# Fitting a minibinder to a DeoR family regulator

Let us begin with the surface the binder covered: a patch of helices and adjoining loops on a DeoR family transcriptional regulator from Actinomycetes. Every structure and binding outcome here was computed, and none was measured.

Here is the target, possibly one domain of the full protein: MDLFKDAQFLSLLFEQPYCRINSVVERCGVSRQTASTWLHALVEAGLLSDVKSGRELLFVNHDFLAVLTRPE

And here is the starting minibinder, 85 residues long: HNDLLDFYENVARKVEEGRLEVAKRKLEALKSAIERMHAKAVETLETKKLSPSLFNLFSLLKVMAEEQIEKAEKKIEAVEELMAS

Predicted complex (target, then binder):
Amino acid sequence: MDLFKDAQFLSLLFEQPYCRINSVVERCGVSRQTASTWLHALVEAGLLSDVKSGRELLFVNHDFLAVLTRPE
Amino acid sequence: HNDLLDFYENVARKVEEGRLEVAKRKLEALKSAIERMHAKAVETLETKKLSPSLFNLFSLLKVMAEEQIEKAEKKIEAVEELMAS
């Protein structure tokens, strides 16, 4: 069960260069506290950056974002 | 909304347009980003900030992404061979 939720979480991060706490809650079926804990652990590890966008906190993989949005 | 799928569709479009060097450059940039992410995951595991199970999942996702990149590269190579004949 935990391995399945870990796989869904990592798949979400790989499919998109960013996500929100609610994105993890909805995709993985975990509490907001669990989702926040996972995302902040990745921020502490240097794999994501937390960025405020209005009222929401976004967790961004800048390397993926740069590649996926780079102009020709 | 799947940004990675959109990326591969854009690469395929570049191949159809005959812009093979652009397609190759985009794939190499993605490969480099995946390698940097994996290298950071290895470093983080060594400092015990990433669980071994999450590291194994990052490694699996890296392998899957590399397989998709290889498929795209083979398509580019096939087009290059036709253009050279």
């Amino acid at each position: 069960m935990d391995l399945f939720k870990d796989a869904q979480f990592l798949s979400l991060l790989f499919e998109q260069p960013y996500c929100r706490i609610n994105s993890v809650v909805e995709r993985c079926g975990v509490s907001r506290q669990t989702a926040s804990t996972w995302l902040h652990a990745l921020v502490e590890a240097g794999l994501l950056s937390d960025v405020k966008s209005g009222r929401e906190l976004l967790f961004v993989n800048h390397d993926f974002l740069a590649v996926l949005t780079r102009p020709e | 909304h799947n940004d990675l799928l959109d990326f591969y569709e854009n690469v395929a479009r570049k191949v159809e347009e005959g812009r093979l060097e652009v397609a190759k450059r985009k794939l190499e940039a993605l490969k480099s980003a995946i390698e940097r992410m994996h290298a950071k995951a290895v470093e983080t595991l060594e400092t015990k900030k990433l669980s071994p199970s999450l590291f194994n999942l990052f490694s699996l996702l890296k392998v899957m992404a590399e397989e998709q990149i290889e498929k795209a590269e083979k398509k580019i190579e096939a087009v290059e061979e036709l253009m050279a004949s």

Each mutant was compared with the best design up to that point, which I will call the parent. The first parent could not be placed on the target with confidence.

## K40Y

With K40Y, the predicted affinity of the binder for the target fell. An aromatic ring replaced a flexible positive side chain in helix 2, but neither design had a reliable pose, so contacts could not tell us why.

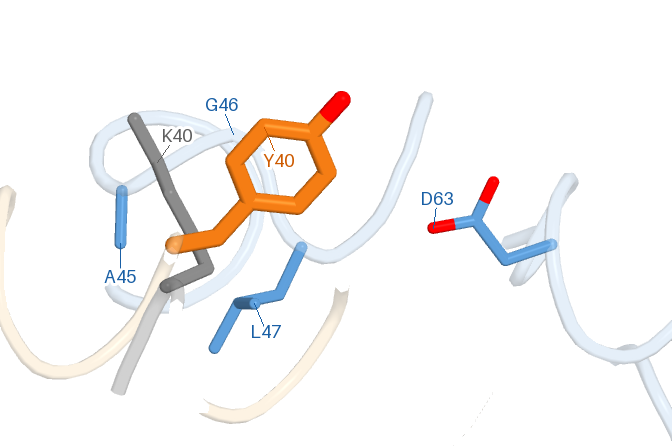
K40Y near target A45, G46, L47 and D63, with the old side chain gray, the new one orange and target residues blue. Each close-up shows one of several predicted models, with close polar atoms joined by dashes; only those that persist from model to model count as bonds in the text.

## L4I/K40L/F58M

In the L4I/K40L/F58M mutant, the modelled interaction was disfavoured. Each helix received a nonpolar substitution, yet the binder's placement stayed uncertain, and I could not single out a cause.

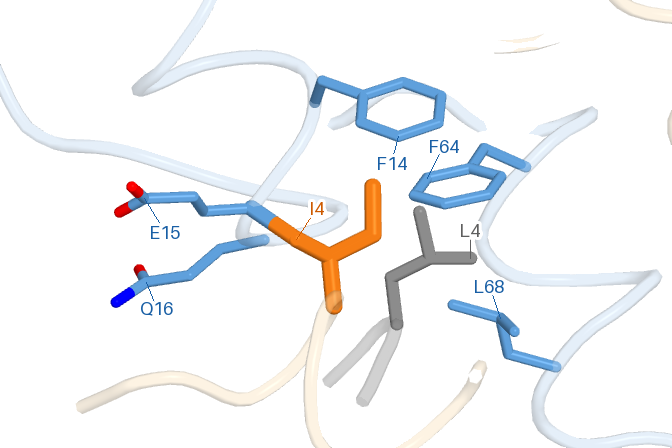
L4I with target F14, E15, Q16, F64 and L68.

## F7Y

Against the parent, F7Y was predicted to be about as good a binder. Adding a hydroxyl to this helix 1 ring left the pose unresolved, and the starting design remained the parent.

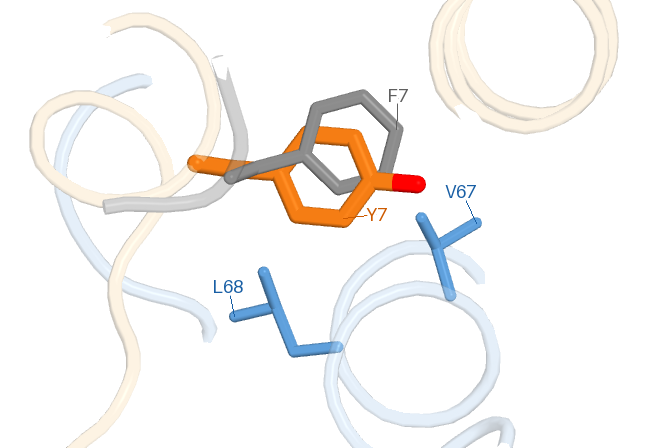
F7Y beside target V67 and L68.

## D3Y

The computed comparison of D3Y with the parent came out better, and now we had a pose to inspect. From helix 1, Y3 made a backbone-to-backbone hydrogen bond with target E15, lay against target Q16, P17, Y18 and L68, and hydrogen-bonded to Y18. Tyrosine probably suited this loop by offering a broad ring and a polar tip, where aspartate offered a short, charged side chain. D3Y was carried forward.

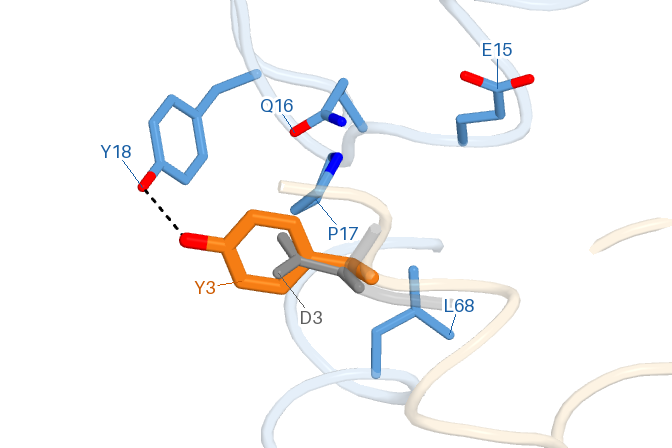
D3Y among target E15, Q16, P17, Y18 and L68.

## K26I

Once K26I was built in, the binder was predicted to be a far looser partner. In helix 2, K26 had rested against target E72 and hydrogen-bonded to its backbone. An isoleucine side chain cannot donate that bond, which may be why the pose became uncertain.

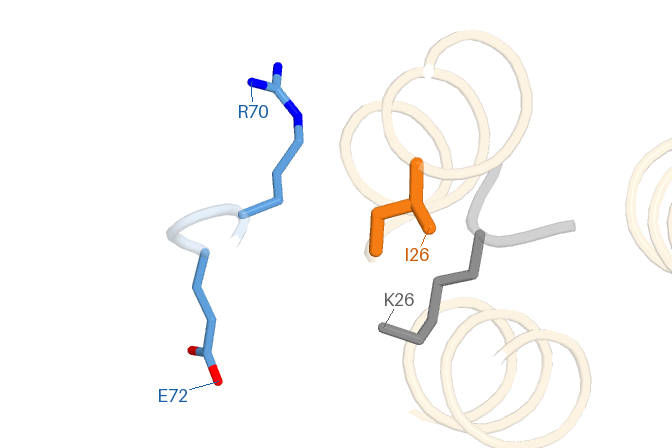
K26I near target R70 and E72.

## F7M

Compared with the parent, F7M was expected to bind far worse. The F7 ring in helix 1 had sat against target V67 and L68, whereas the mutant had no dependable placement. Methionine is also nonpolar, so the ring's shape and rigidity probably mattered.

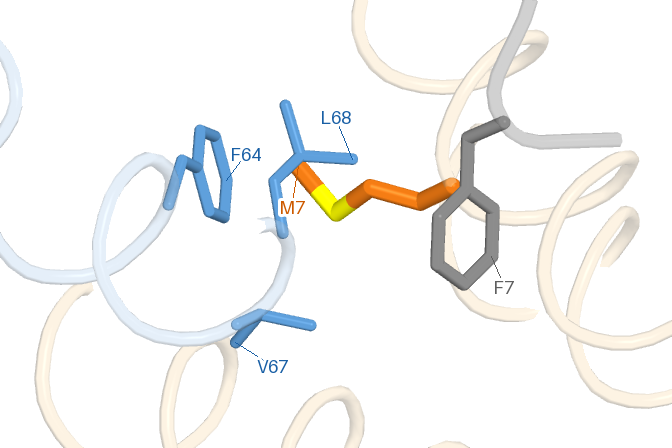
F7M with target F64, V67 and L68.

## K49Y

With K49Y, computed affinity dropped. This binder loop lysine had only grazed target E44 and A45, yet tyrosine left the pose in doubt. Such faint contacts did not explain the loss.

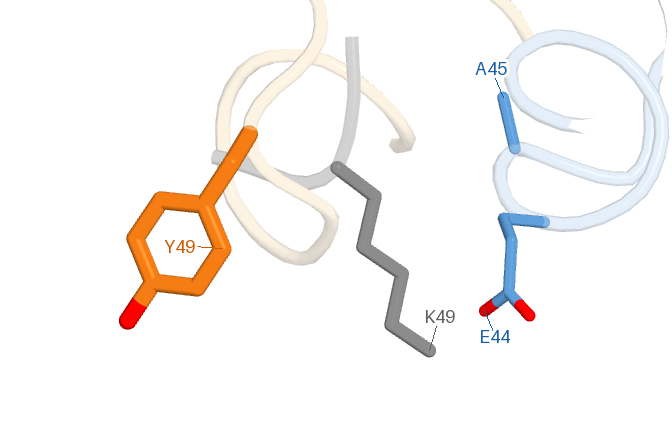
K49Y laid onto the earlier design's pose, near target E44 and A45.

## A33M

Under A33M, the predicted interaction was strongly favoured. Alanine in helix 2 had touched target D63 and F64; methionine kept both and reached V67. I infer that the longer nonpolar chain filled space along this target helix.

Elsewhere, binder K14 and K26 gained salt bridges with target E72, binder A29 shifted from target V67 to R70, and binder M37 left target F64. The parent now carried D3Y/A33M.

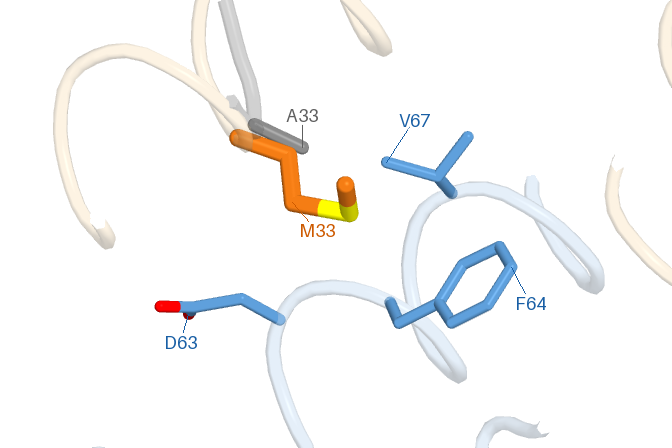
A33M against target D63, F64 and V67.

## R36Y/L57Y/K62D

Beside that parent, R36Y/L57Y/K62D was predicted to be much the weaker binder. R36 in helix 2 had formed a salt bridge with target D63. In helix 3, L57 had met target L3, D6 and L10, while K62 skimmed target F14. No trustworthy pose remained. Losing the bridge was a plausible cause, but the substitutions came together.

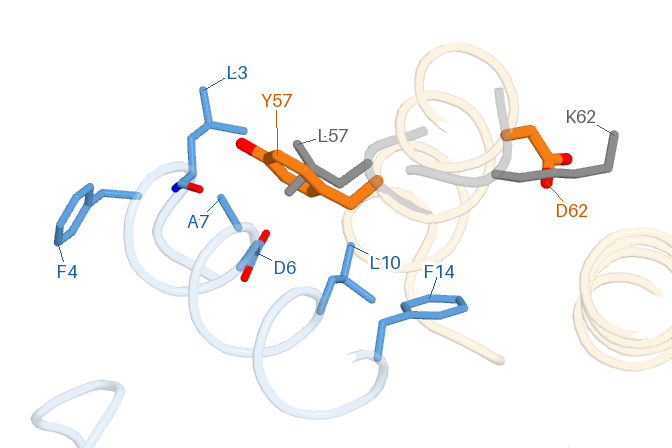
L57Y and K62D with target L3, F4, D6, A7, L10 and F14.

## K14Y

For K14Y against the parent, the computed verdict was worse. K14 in helix 1 had leaned on target E72 and formed a salt bridge with it; tyrosine found no lasting partner. Binder K26 lost E72 too. New contacts, from binder Y3 to target E15 and binder K26 to the backbone of target R70, apparently did not make up for the lost charge pairing.

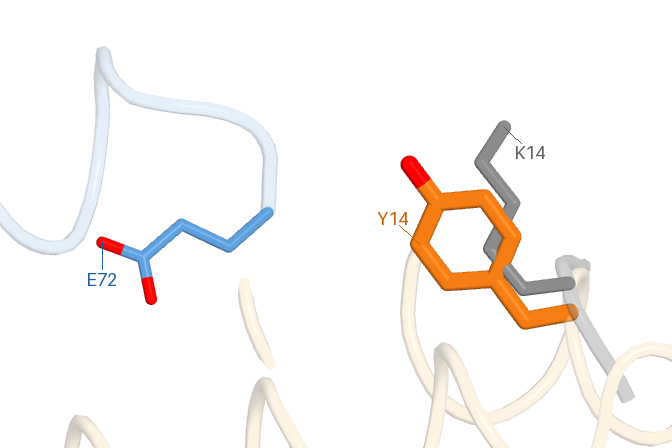
K14Y near target E72.

## F58Y

With F58Y installed, the target was expected to find the binder a looser partner. Either ring in helix 3 touched target L10 and F14, but binder L4 lost target F14, and binder K26 lost its bridge to target E72. Perhaps the hydroxyl was poorly accommodated among nonpolar neighbours and nudged the binder.

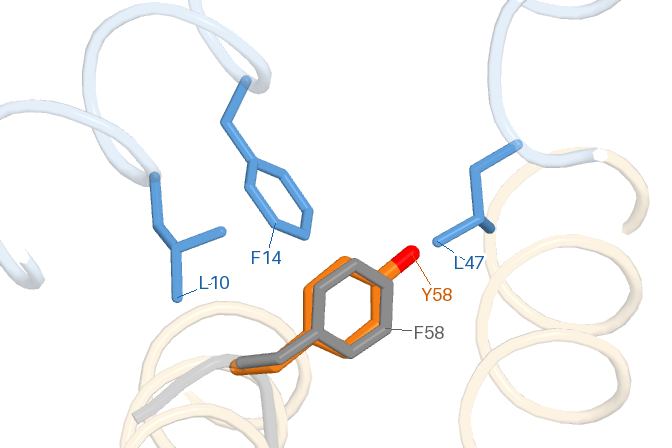
F58Y with target L10, F14 and L47.

## Y3T/L4F/K14S

Relative to the parent, Y3T/L4F/K14S was modelled as binding far worse. Helix 1 gave up the ring against target Q16, P17 and L68, the leucine against target F14, and the charge paired with target E72. The pose became unreliable, and any of these changes could have contributed.

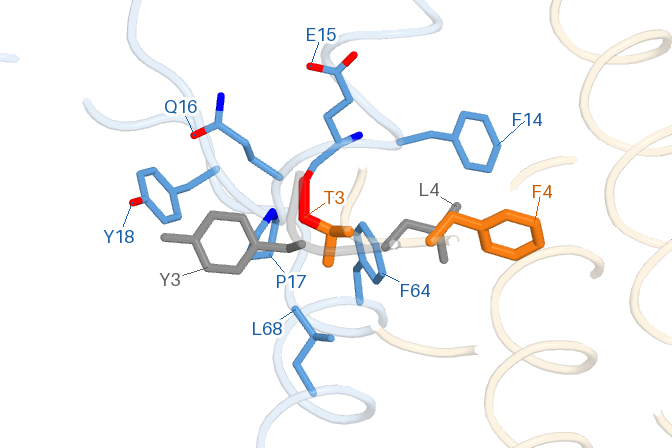
Y3T and L4F with target F14 through Y18, F64 and L68.

## K14D

With K14D, predicted affinity fell sharply. The position's salt bridge to target E72 vanished, aspartate held no steady contact, and binder L4 lost target F14. The penalty exceeded tyrosine's, plausibly because an acid near E72 added repulsion to the loss of attraction.

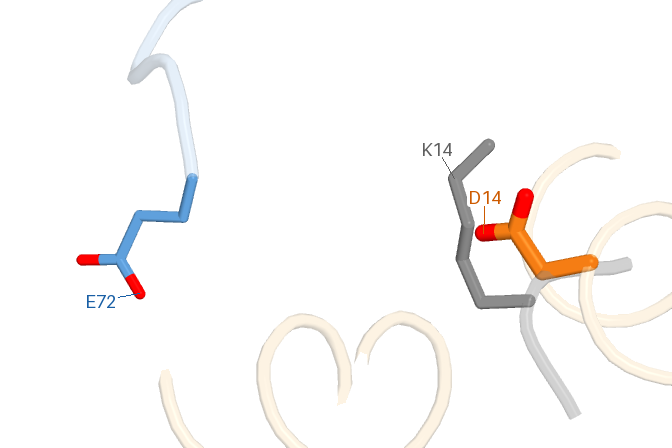
K14D near target E72.

## H1S/K48R/L57Y

In H1S/K48R/L57Y, the computed interaction was disfavoured. In the binder's loops, S1 preserved the backbone hydrogen bond to target Q16, and position 48 had no steady contact either way. In helix 3, Y57 kept target L3 and L10 while trading D6 for A7. These modest differences offered no clear explanation.

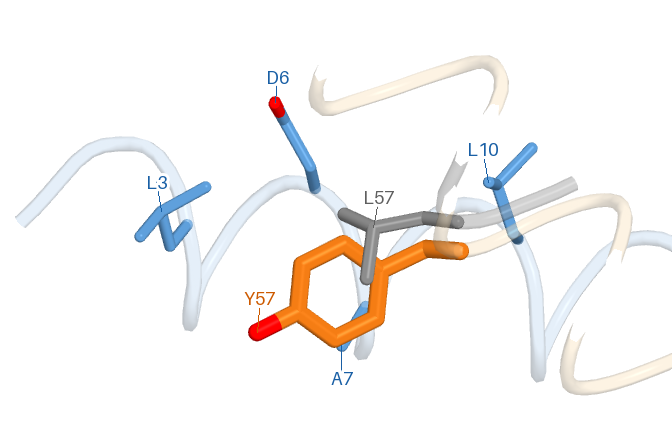
L57Y with target L3, D6, A7 and L10.

## R19W/M33F/K40Y

Against the parent, R19W/M33F/K40Y was by far the weaker binder in the prediction, and its pose was different. Loop residue R19 had paired with target E72, while tryptophan found no stable contact. Position 33 moved from target D63, F64 and V67 to L13, F14 and L47. Position 40 left target G46, L47 and D63 for E44 and A45. Lost salt bridges and added bulk may both have displaced the binder.

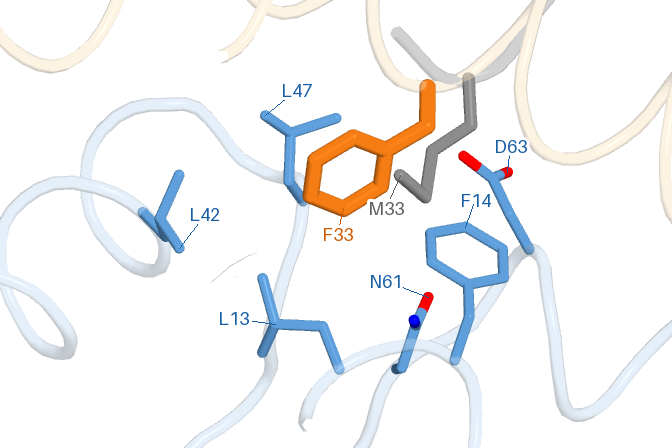
M33F, with the old binder laid onto the new pose, near target L13, F14, L42, L47, N61 and D63.

## K40N

K40N came out worse than the parent in the calculation. From helix 2, lysine had stretched along target G46 and L47, hydrogen-bonding to the G46 backbone and pairing with target D63. Asparagine managed only a hydrogen bond to the backbone of target A45, probably for want of length and charge.

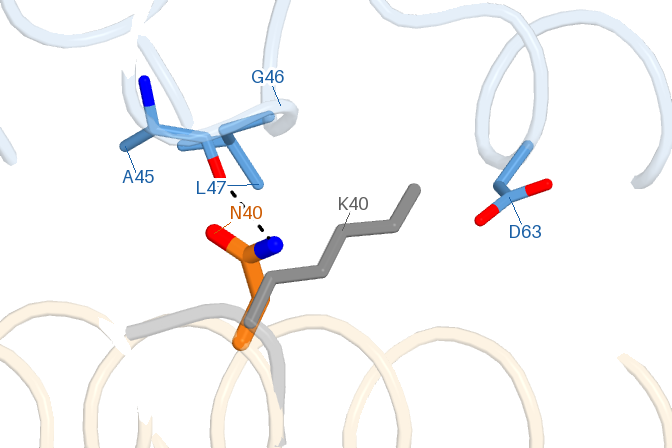
K40N beside target A45, G46, L47 and D63.

## V22H

Introducing V22H made the binder a much looser predicted partner. Valine in helix 2 had pressed against target E72, which histidine merely brushed. Binder H1 lost its hydrogen bond to target Q16, although binder L4, F58 and A65 gained contacts with target F64, L47 and F14, respectively. These shifts did not readily explain so large a loss.

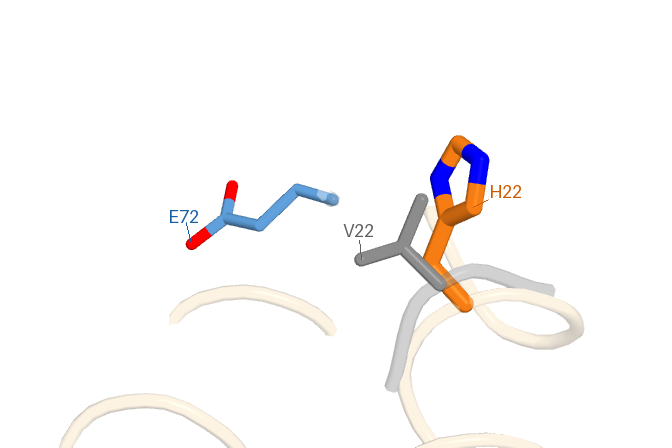
V22H near target E72.

## A29E/A41M/L54Q

Versus the parent, A29E/A41M/L54Q was predicted to bind far better. In helix 2, E29 added a salt bridge to alanine's contact with target R70, and M41 reached target L47 where alanine had made no steady contact. In helix 3, position 54 gave up target D6 and L10 and only grazed target A41.

Binder L57 gained target W38, and binder F58 gained target A41 and L42, while binder V22 and K26 let go of target E72. The matched charge and wider nonpolar contact were plausible contributors, but no substitution was tested alone. All were kept.

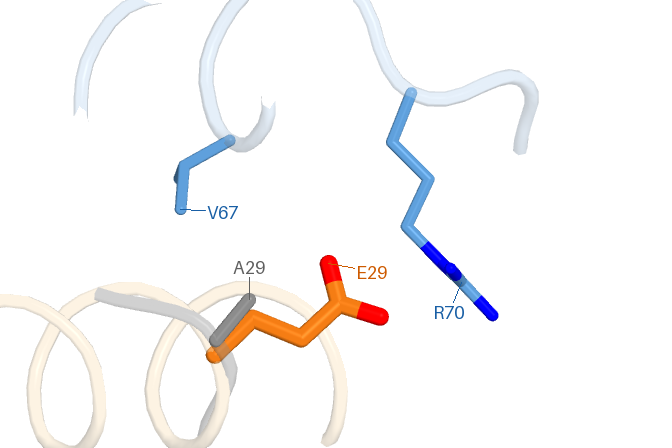
A29E with target V67 and R70.

## What this target wants

The best design carried D3Y/A29E/A33M/A41M/L54Q, had a confidently modelled interface, and was predicted to bind far better than the start.

Here is its sequence: HNYLLDFYENVARKVEEGRLEVAKRKLEELKSMIERMHAKMVETLETKKLSPSQFNLFSLLKVMAEEQIEKAEKKIEAVEELMAS

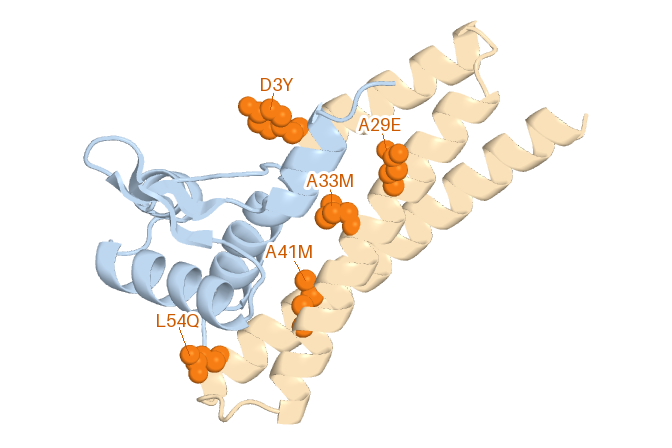
The final complex, with the target pale blue, the binder pale orange and side chains that differ from the start as orange spheres.

So what should you take away? The predictions favoured tyrosine at binder position 3, against the target's Q16 to Y18 loop, and methionine at 33, against target D63, F64 and V67. Each helped on its own. They also preferred phenylalanine to methionine at 7 and to tyrosine at 58. Binder L57, L60, L61 and M64 covered the patch around target L10 and F14, though none was tested alone.

Around that nonpolar centre, the predictions favoured complementary charge: binder K14 and R19 facing target E72, binder R36 facing target D63, and a long lysine at 40 beside target G46 and L47. The evidence was most direct for K14 and K40. Binder E29, M41 and Q54 were supported only as a group.

Finally, the predictions argued against an acid at binder position 14, histidine at 22, isoleucine at 26, and trading charged interface side chains for aromatic rings. Added bulk seemed to pay where it reached a suitable surface without removing a side chain that already had a charged partner.